# Side-chain edits in a minibinder against a bacterial type 11 methyltransferase

The starting design was a three-helix minibinder of 63 residues, lying with its third helix against a bacterial type 11 methyltransferase. All structures and outcomes described here were computational predictions, untested by experiment.

Target sequence: MGAPDKNSDFDEAYRSGIGHLMWTDVRVPAELKTLIQETSPENALELGCGIGLFSDYFARQGVRMTSVDFSAVAIQKARDRVRENYPSPDFHVGDVTHLDGIAGPFDVSFDVGCFHCLDLPGQLKYASEVSRLLKPGGTHLIWAMDNSPRDMEMSPAVIAKVFGQHFELVSAEKKRRRFVRSHWYRLLKNHI

Starting binder: EKPLTDEEARKKFIELMAKIAAKDDDSPEMDELLKEMMKFLRRVSKQGNYFYVKLFTAYLFSN

Predicted structure:
């Protein structure tokens, strides 16, 4: 019999009322809306898409989406959603530190709460993959908690160091989400 | 140290989320509850389990 059934864990959280807090009332952040408005992307990559709510928002705005998450359960739920008048994002089960099956280039990419789960070696691999997949001059946008789930403090200095070979950190905006301190980091891939 | 089973992790997350959801975001107890939640998330993430980090993130972006 193998590992515990992750479908069961999602279903149990959903039935216990936690699912109502997690998936039915999630709002699209203004920072993602601004990314679309400012860059008018033809295509985009989401890293750590979960059940695809933000990817679907981009797709509804006419963006060709490629979307990756580690959870096969989350990806299946994302693929199963009924969509009216827009094409489904291209959903992949994958490891954001090793994206062999994903072809670029992308105009923009974004990450809400995925990068901050990685340790330093994973962060470096992630930055290399995003650099490979993003067009020169493309924007990568990250939301991350200041107090990392991986026992690392997230800061503009950490982001600049991890991404510094191929990106310029152009802004780091403090943002409180409920009781949690966080930042939005905007990174610009170098032209060369 | 002994890894948490899936059942133990689920029970711990539900317990912590119930305490957090019962308090106003500016409650004086919230700093301690956030510390407890981060300790739990770090423990399960070290086991390779990122499921609860993603659930907690979804809560932060909910109404």
């Amino acid at each position: 019999m193998g590992a515990p059934d992750k479908n069961s864990d999602f279903d149990e959280a959903y039935r216990s009322g936690i699912g109502h807090l997690m998936w039915t009332d999630v709002r699209v952040p203004a920072e993602l809306k601004t990314l679309i408005q400012e860059t008018s992307p033809e295509n985009a990559l989401e890293l750590g898409c979960g059940i695809g709510l933000f990817s679907d928002y981009f797709a509804r705005q006419g963006v060709r989406m490629t979307s990756v998450d580690f959870s096969a359960v989350a990806i299946q739920k994302a693929r199963d959603r009924v969509r009216e008048n827009y094409p489904s994002p291209d959903f992949h089960v994958g490891d954001v530190t090793h994206l062999d099956g994903i072809a670029g280039p992308f105009d923009v990419s974004f990450d809400v709460g995925c990068f901050h789960c990685l340790d330093l070696p994973g962060q470096l691999k992630y930055a290399s993959e995003v650099s490979r997949l993003l067009k020169p001059g493309g924007t990568h946008l990250i939301w991350a908690m200041d107090n990392s789930p991986r026992d690392m403090e997230m800061s503009p200095a950490v982001i600049a160091k991890v991404f510094g070979q191929h990106f310029e950190l152009v802004s780091a905006e403090k943002k409180r989400r409920r009781f949690v301190r966080s930042h939005w980091y905007r990174l610009l891939k170098n032209h060369i | 140290e002994k890894p948490l089973t899936d059942e133990e992790a689920r029970k711990k997350f539900i317990e912590l989320m119930a305490k957090i959801a019962a308090k106003d975001d500016d409650s004086p107890e919230m700093d301690e509850l956030l510390k407890e939640m981060m300790k739990f998330l770090r423990r399960v993430s070290k086991q390779g389990n990122y499921f609860y980090v993603k659930l907690f993130t979804a809560y932060l972006f909910s109404n």

On helix 3, binder Phe61 occupied a pocket formed by target Pro29, Val112, Trp143, Arg177 and Trp184, with binder Leu60 alongside. Helices 1 and 2 helped enclose target Phe179, while the binder's tail hydrogen-bonded to target Asp25 and Arg178. Each step edited the incumbent, the best design up to that point.

## Step 1: Asn63→Gln

Benchmarked against the incumbent, the Asn63→Gln variant ranked higher for predicted binding and was carried forward. Both amides lay against target Arg27 and made backbone hydrogen bonds to target Asp25 and Arg178. Some contacts elsewhere disappeared, so the interface offered no clear explanation.

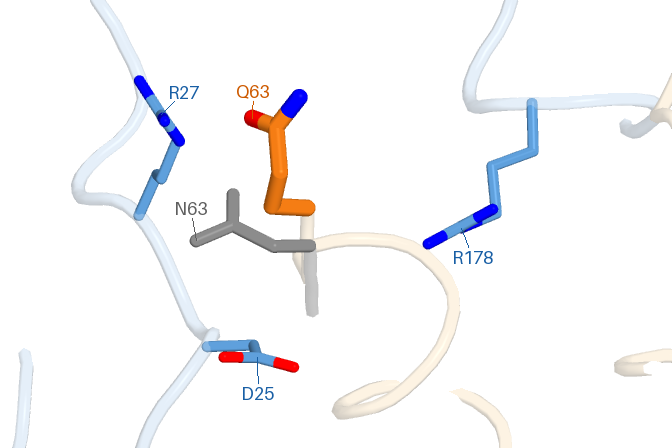
Asn63→Gln is shown with the old side chain gray, the new one orange, and target Asp25, Arg27 and Arg178 blue. Here and below, any dashes link polar atoms that lie close in one sampled model; only those that persist from model to model count as bonds in the text.

## Step 2: Tyr52→Asn + Phe56→Trp + Leu60→Trp

Under Tyr52→Asn + Phe56→Trp + Leu60→Trp, predicted affinity moved sharply downward, and the incumbent stayed. The variant could not be placed reliably. Binder Tyr52 had lacked a steady partner, but Phe56 had touched target Phe179, and Leu60 target Trp143 and Val180. The larger indoles may have overcrowded this patch.

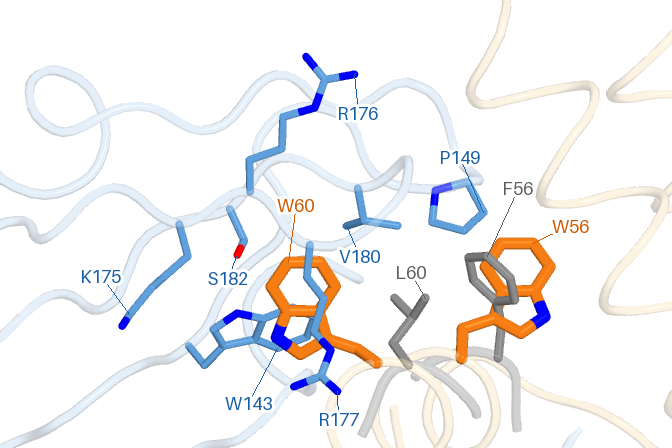
Leu60→Trp and Phe56→Trp appear with target Trp143, Pro149 and Val180.

## Step 3: Gly48→Tyr + Leu60→Lys

With Gly48→Tyr + Leu60→Lys in place, the target was predicted to be engaged far worse than by the incumbent, and no dependable pose emerged. Lysine plausibly brought a charge against nonpolar target Trp143 and Val180. Binder Gly48 had no steady contact, although its loop may have needed glycine's flexibility.

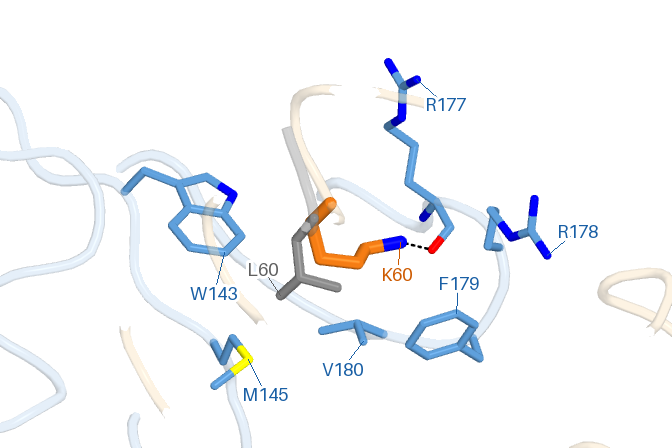
Leu60→Lys is drawn among target Trp143, Phe179 and Val180.

## Step 4: Ser45→Leu + Phe51→Ile + Lys54→Arg

Following Ser45→Leu + Phe51→Ile + Lys54→Arg, the target was expected to be bound far better, and this variant became the incumbent. Leucine reached target Cys117, whereas serine had lacked a steady partner. Isoleucine kept target Phe10 and exchanged Ala13 for Lys6, while arginine preserved the salt bridge to target Asp69. The added hydrophobic contact was a plausible contributor, but no edit was isolated.

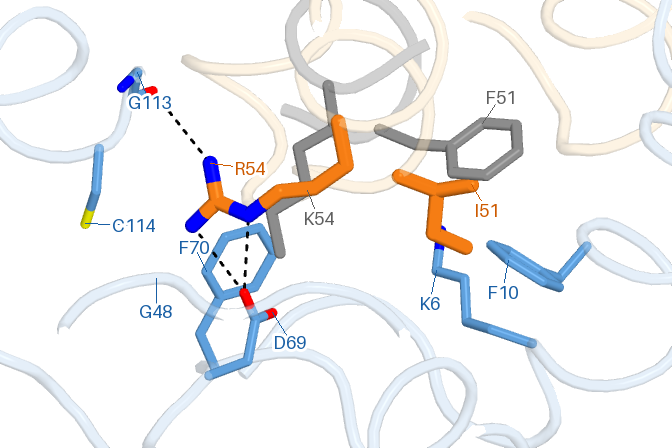
Lys54→Arg and Phe51→Ile appear with target Lys6, Phe10 and Asp69.

## Step 5: Arg10→Leu + Phe61→Arg

As for Arg10→Leu + Phe61→Arg, the binder ended up with far worse predicted binding. Its placement was uncertain. Leucine could not maintain the salt bridge to target Glu12, and charged arginine probably suited the largely hydrophobic pocket poorly.

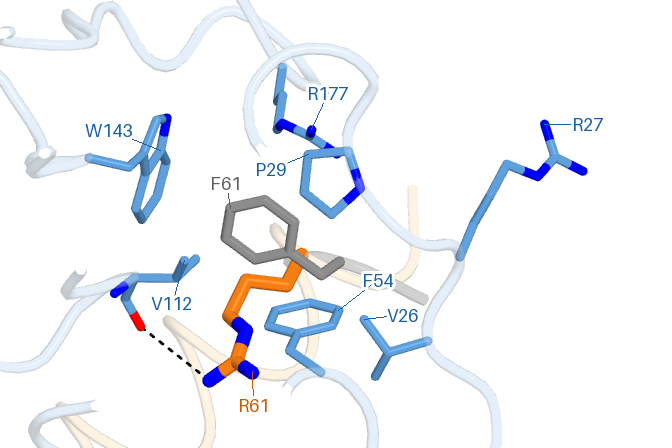
Phe61→Arg is shown with target Pro29, Phe54, Val112 and Trp143.

## Step 6: Asp6→Gln + Phe13→Met

Against the incumbent, the Asp6→Gln + Phe13→Met variant ranked lower for predicted binding. Glutamine removed a like-charge pairing with target Asp9 and hydrogen-bonded to target Ser8 and Asp9, but surrendered a salt bridge to target Lys6. Methionine kept target Met22 and added Ile18. Binder Tyr59 and Ser62 lost their backbone hydrogen bonds to target Arg178, and the losses may together have outweighed the gains.

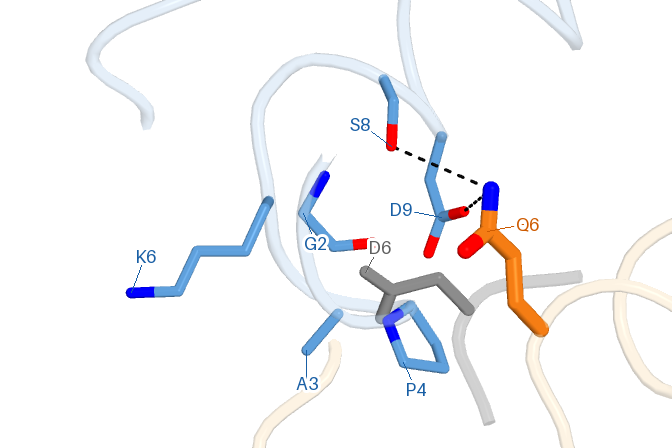
Asp6→Gln appears beside target Lys6, Ser8 and Asp9.

## Step 7: Asp6→Tyr + Met38→Phe + Phe61→Leu

Under Asp6→Tyr + Met38→Phe + Phe61→Leu, computed affinity fell steeply. Tyrosine gave up the salt bridge to target Lys6, and binder Phe38 traded target Pro149 for Asn147. Leucine remained in the pocket but lost target Pro29, Trp184 and the backbone hydrogen bond to Arg27, suggesting that hydrophobicity without the ring's reach was insufficient.

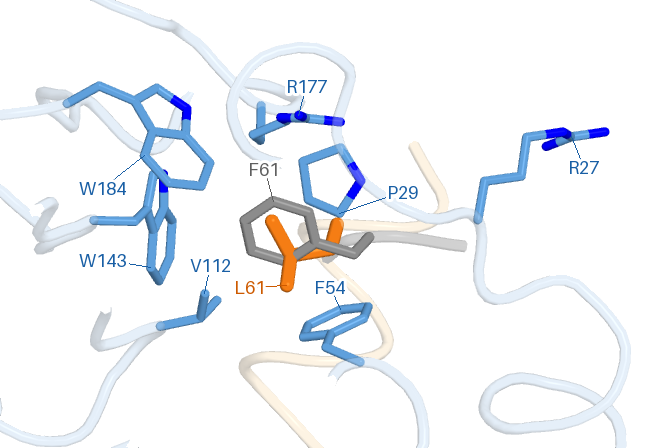
Phe61→Leu is drawn with target Arg27, Pro29, Trp143 and Trp184.

## Step 8: Arg10→Lys + Phe61→Val

With Arg10→Lys + Phe61→Val in place, modelled engagement of the target was far worse than the incumbent's. Lysine conserved the salt bridge to target Glu12, making valine the likelier cause. It fell short of target Trp184, and the backbone hydrogen bond to target Arg27 again disappeared.

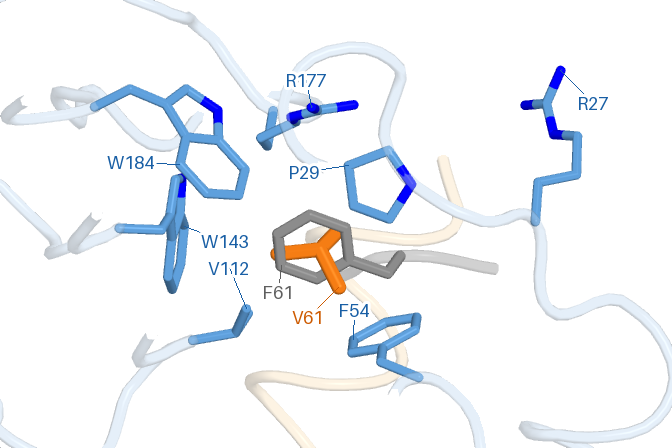
Phe61→Val appears among target Arg27, Val112, Trp143 and Trp184.

## Step 9: Ala58→Leu

Following Ala58→Leu, the target was expected to be bound about as well as by the incumbent, so alanine stayed. Leucine kept target Trp23 and also reached target Val26 and Ile51. The site apparently had spare room, but filling it brought no evident benefit.

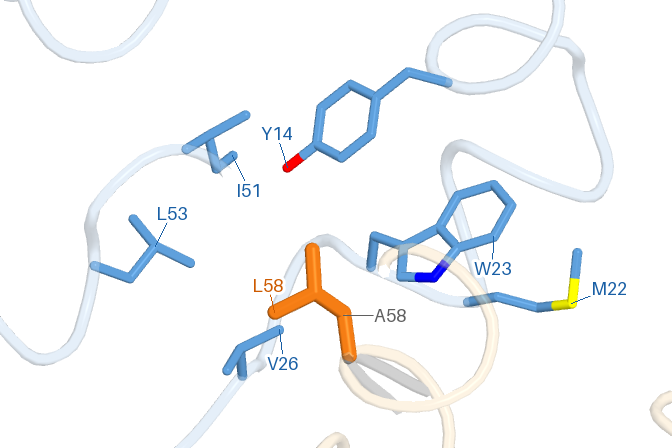
Ala58→Leu is shown with target Trp23, Val26 and Ile51.

## Step 10: Asp6→Tyr + Gly48→Glu + Tyr50→Ile

As for Asp6→Tyr + Gly48→Glu + Tyr50→Ile, predicted binding ended up worse. Binder Tyr6 only grazed target Asp9, glutamate found no lasting partner, and isoleucine kept the contact with target Phe70. Losing the salt bridge to target Lys6, common to the edits of binder Asp6, may have contributed.

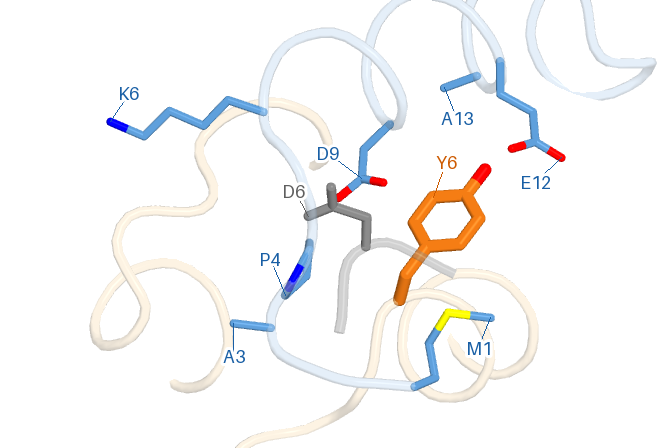
Asp6→Tyr appears beside target Lys6, Asp9 and Glu12.

## Step 11: Ile20→Arg + Phe61→Gln

Benchmarked against the incumbent, the Ile20→Arg + Phe61→Gln variant ranked far lower for computed binding. Arginine replaced a hydrophobic contact on target Phe179 with a like charge near target Arg178. Glutamine touched target Val112 and hydrogen-bonded to Arg177, but abandoned the pocket's aromatic walls. Binder Arg10 also lost its salt bridge to target Glu12. Either edit could have been costly.

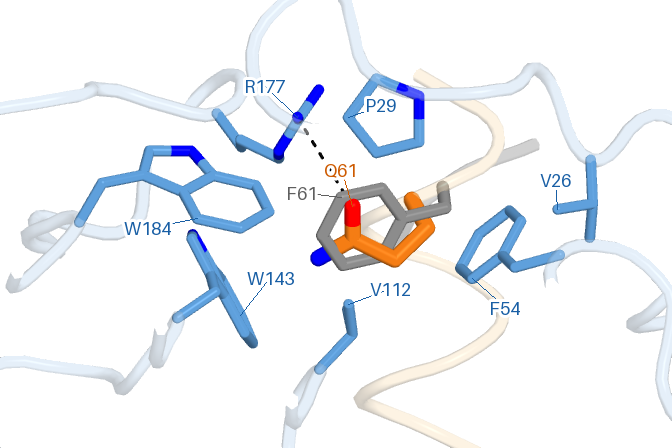
Phe61→Gln is drawn with target Val112, Trp143 and Arg177.

## Step 12: Leu34→Tyr + Ser62→Ile + Gln63→Arg

Under Leu34→Tyr + Ser62→Ile + Gln63→Arg, predicted affinity moved downward. Tyrosine retained target Phe179 and Val180, which pointed to the tail as the likelier cause. There, isoleucine lost serine's hydrogen bonds to target Arg178, while arginine lost the backbone bond to target Asp25 and brought positive charge near target Arg27.

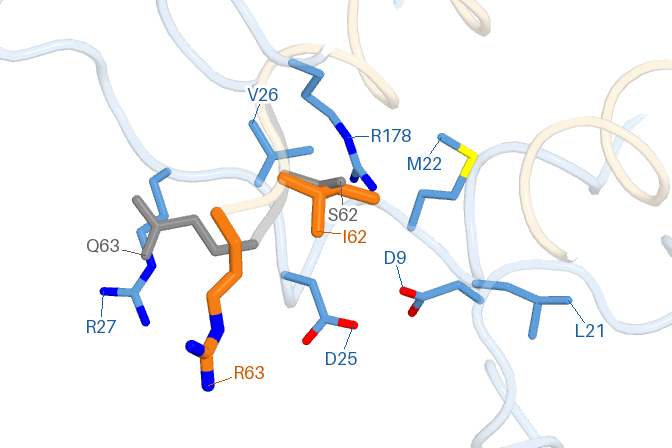
Ser62→Ile and Gln63→Arg appear with target Asp25, Arg27 and Arg178.

## Step 13: Arg42→Lys + Phe61→Lys

With Arg42→Lys + Phe61→Lys in place, the target was predicted to be engaged far worse, and the complex had no trustworthy arrangement. Lysine could in principle have kept binder Arg42's salt bridge to target Asp151, so a charge in the hydrophobic pocket seemed the greater liability.

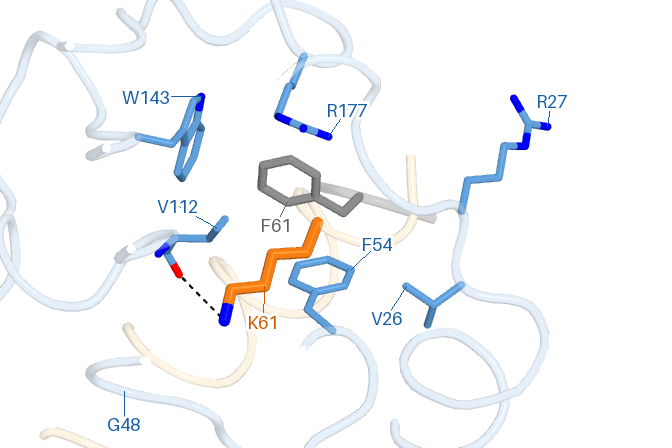
Phe61→Lys is shown among target Phe54, Val112 and Trp143.

## Step 14: Val53→Ala + Arg54→Lys

Following Val53→Ala + Arg54→Lys, the target was expected to be bound better than by the incumbent from step 4, and both edits were kept. Alanine loosened the contact with target Cys117. The restored lysine hydrogen-bonded to the backbone of target Gly48 and Val112, replacing arginine's salt bridge to target Asp69. Binder Thr57 gained target Val112 and Trp143, perhaps because smaller side chains let helix 3 settle closer.

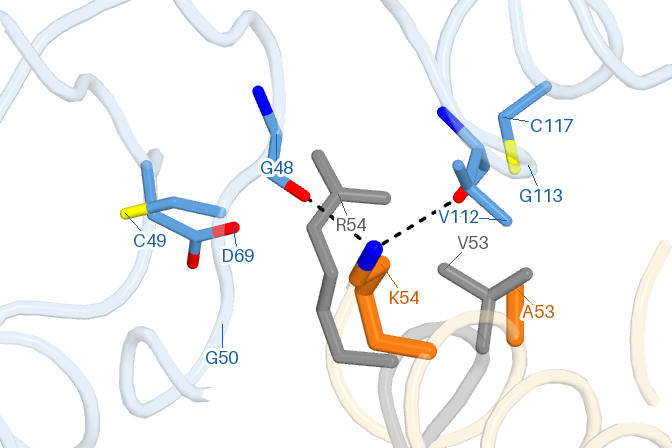
Arg54→Lys and Val53→Ala appear with target Gly48, Asp69, Val112 and Cys117.

## Step 15: Tyr50→Phe

As for Tyr50→Phe, the binder was predicted to bind about as well as before, and tyrosine stayed. Both rings rested on target Phe70 and Cys117, suggesting that the hydroxyl contributed little.

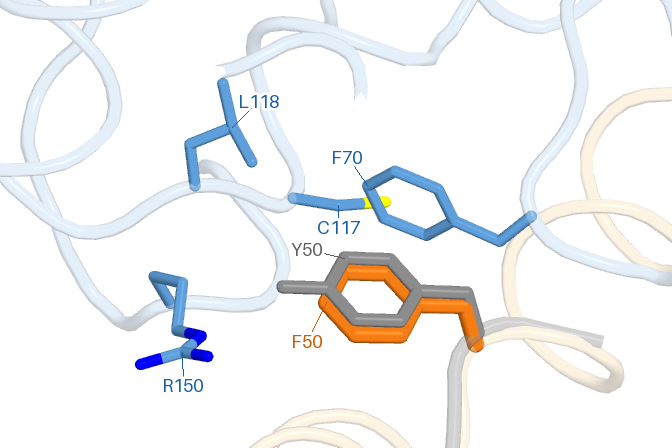
Tyr50→Phe is drawn beside target Phe70 and Cys117.

## Step 16: Tyr59→Gln

Compared with the incumbent, the Tyr59→Gln variant ranked lower for predicted binding. Glutamine kept target Met22 but lost both the packing and the backbone hydrogen bond with target Arg178, to which binder Ser62 also lost a hydrogen bond. The ring had probably helped position that arginine.

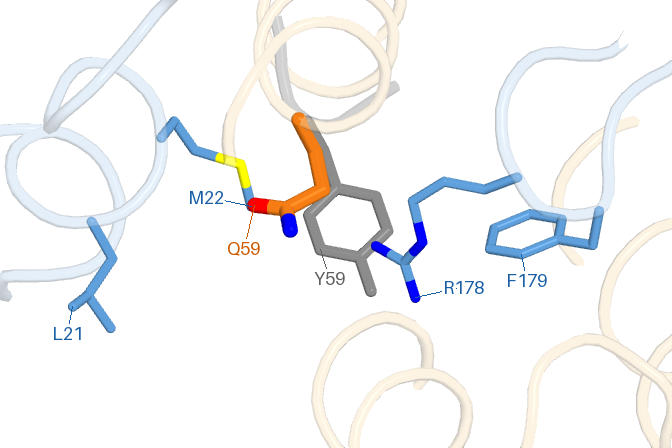
Tyr59→Gln appears with target Met22, Arg178 and Phe179.

## Step 17: Lys2→Glu + Ile51→Leu

Under Lys2→Glu + Ile51→Leu, computed affinity hardly moved, and neither edit was retained. Binder position 2 made no steady contact with either charge. Leucine kept target Phe10 and added Asp9, apparently serving much as its isomer had.

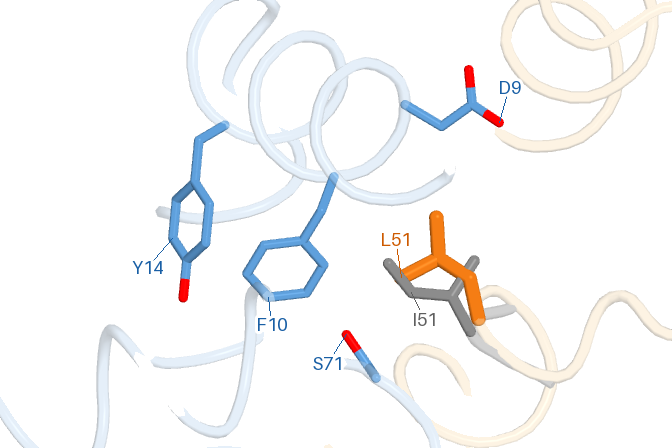
Ile51→Leu is shown beside target Asp9 and Phe10.

## Step 18: Asp25→Pro + Tyr59→Trp + Gln63→Ser

With Asp25→Pro + Tyr59→Trp + Gln63→Ser in place, modelled engagement was worse than the incumbent's. Tryptophan kept tyrosine's contacts and added target Phe179, and serine added hydrogen bonds to target Asp25 and Arg27. However, proline removed a salt bridge to target Arg178, and binder Phe56 and Leu60 lost target Phe179, losses that may have dominated.

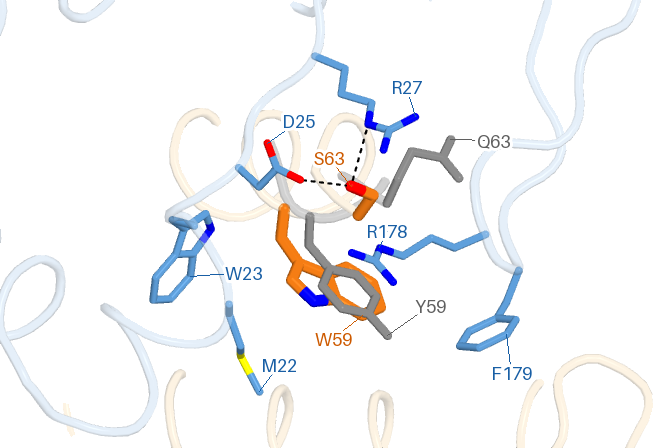
Tyr59→Trp and Gln63→Ser appear with target Asp25, Arg27, Arg178 and Phe179.

## The resulting design and the target's preferences

The best design came from step 14 and ranked far above the start for predicted binding. It carried Ser45→Leu + Phe51→Ile + Val53→Ala + Asn63→Gln, position 54 having returned to lysine.

Final binder: EKPLTDEEARKKFIELMAKIAAKDDDSPEMDELLKEMMKFLRRVLKQGNYIYAKLFTAYLFSQ

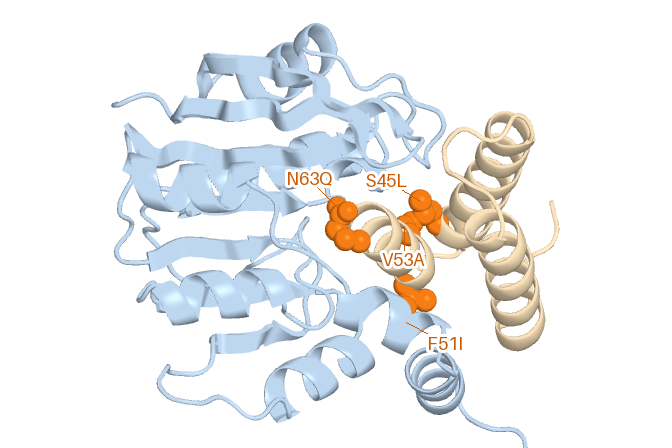
The final complex shows the target in pale blue and the binder in pale orange, with side chains differing from the start as orange spheres.

The predictions favored a hydrophobic centre on helix 3, with binder Phe61 filling the pocket around target Trp143 and binder Leu60 beside it. Every replacement at either position accompanied a large predicted loss, although none was tested alone. Binder Ile20, Met30, Leu34 and Phe56 formed a nonpolar surround for target Phe179. Binder Leu45, an aliphatic residue at 51, and Ala53 paired with Lys54 were favored within combined edits. Position 50 accepted tyrosine or phenylalanine, and 58 alanine or leucine.

At the polar rim, the predictions favored glutamine at binder position 63 and holding target Arg178 with an aromatic residue at 59, serine at 62 and aspartate at 25. They argued against charged, polar or smaller residues at binder position 61, bulk or charge at 60, replacing binder Asp6, and positive charge near target Arg27 or Arg178.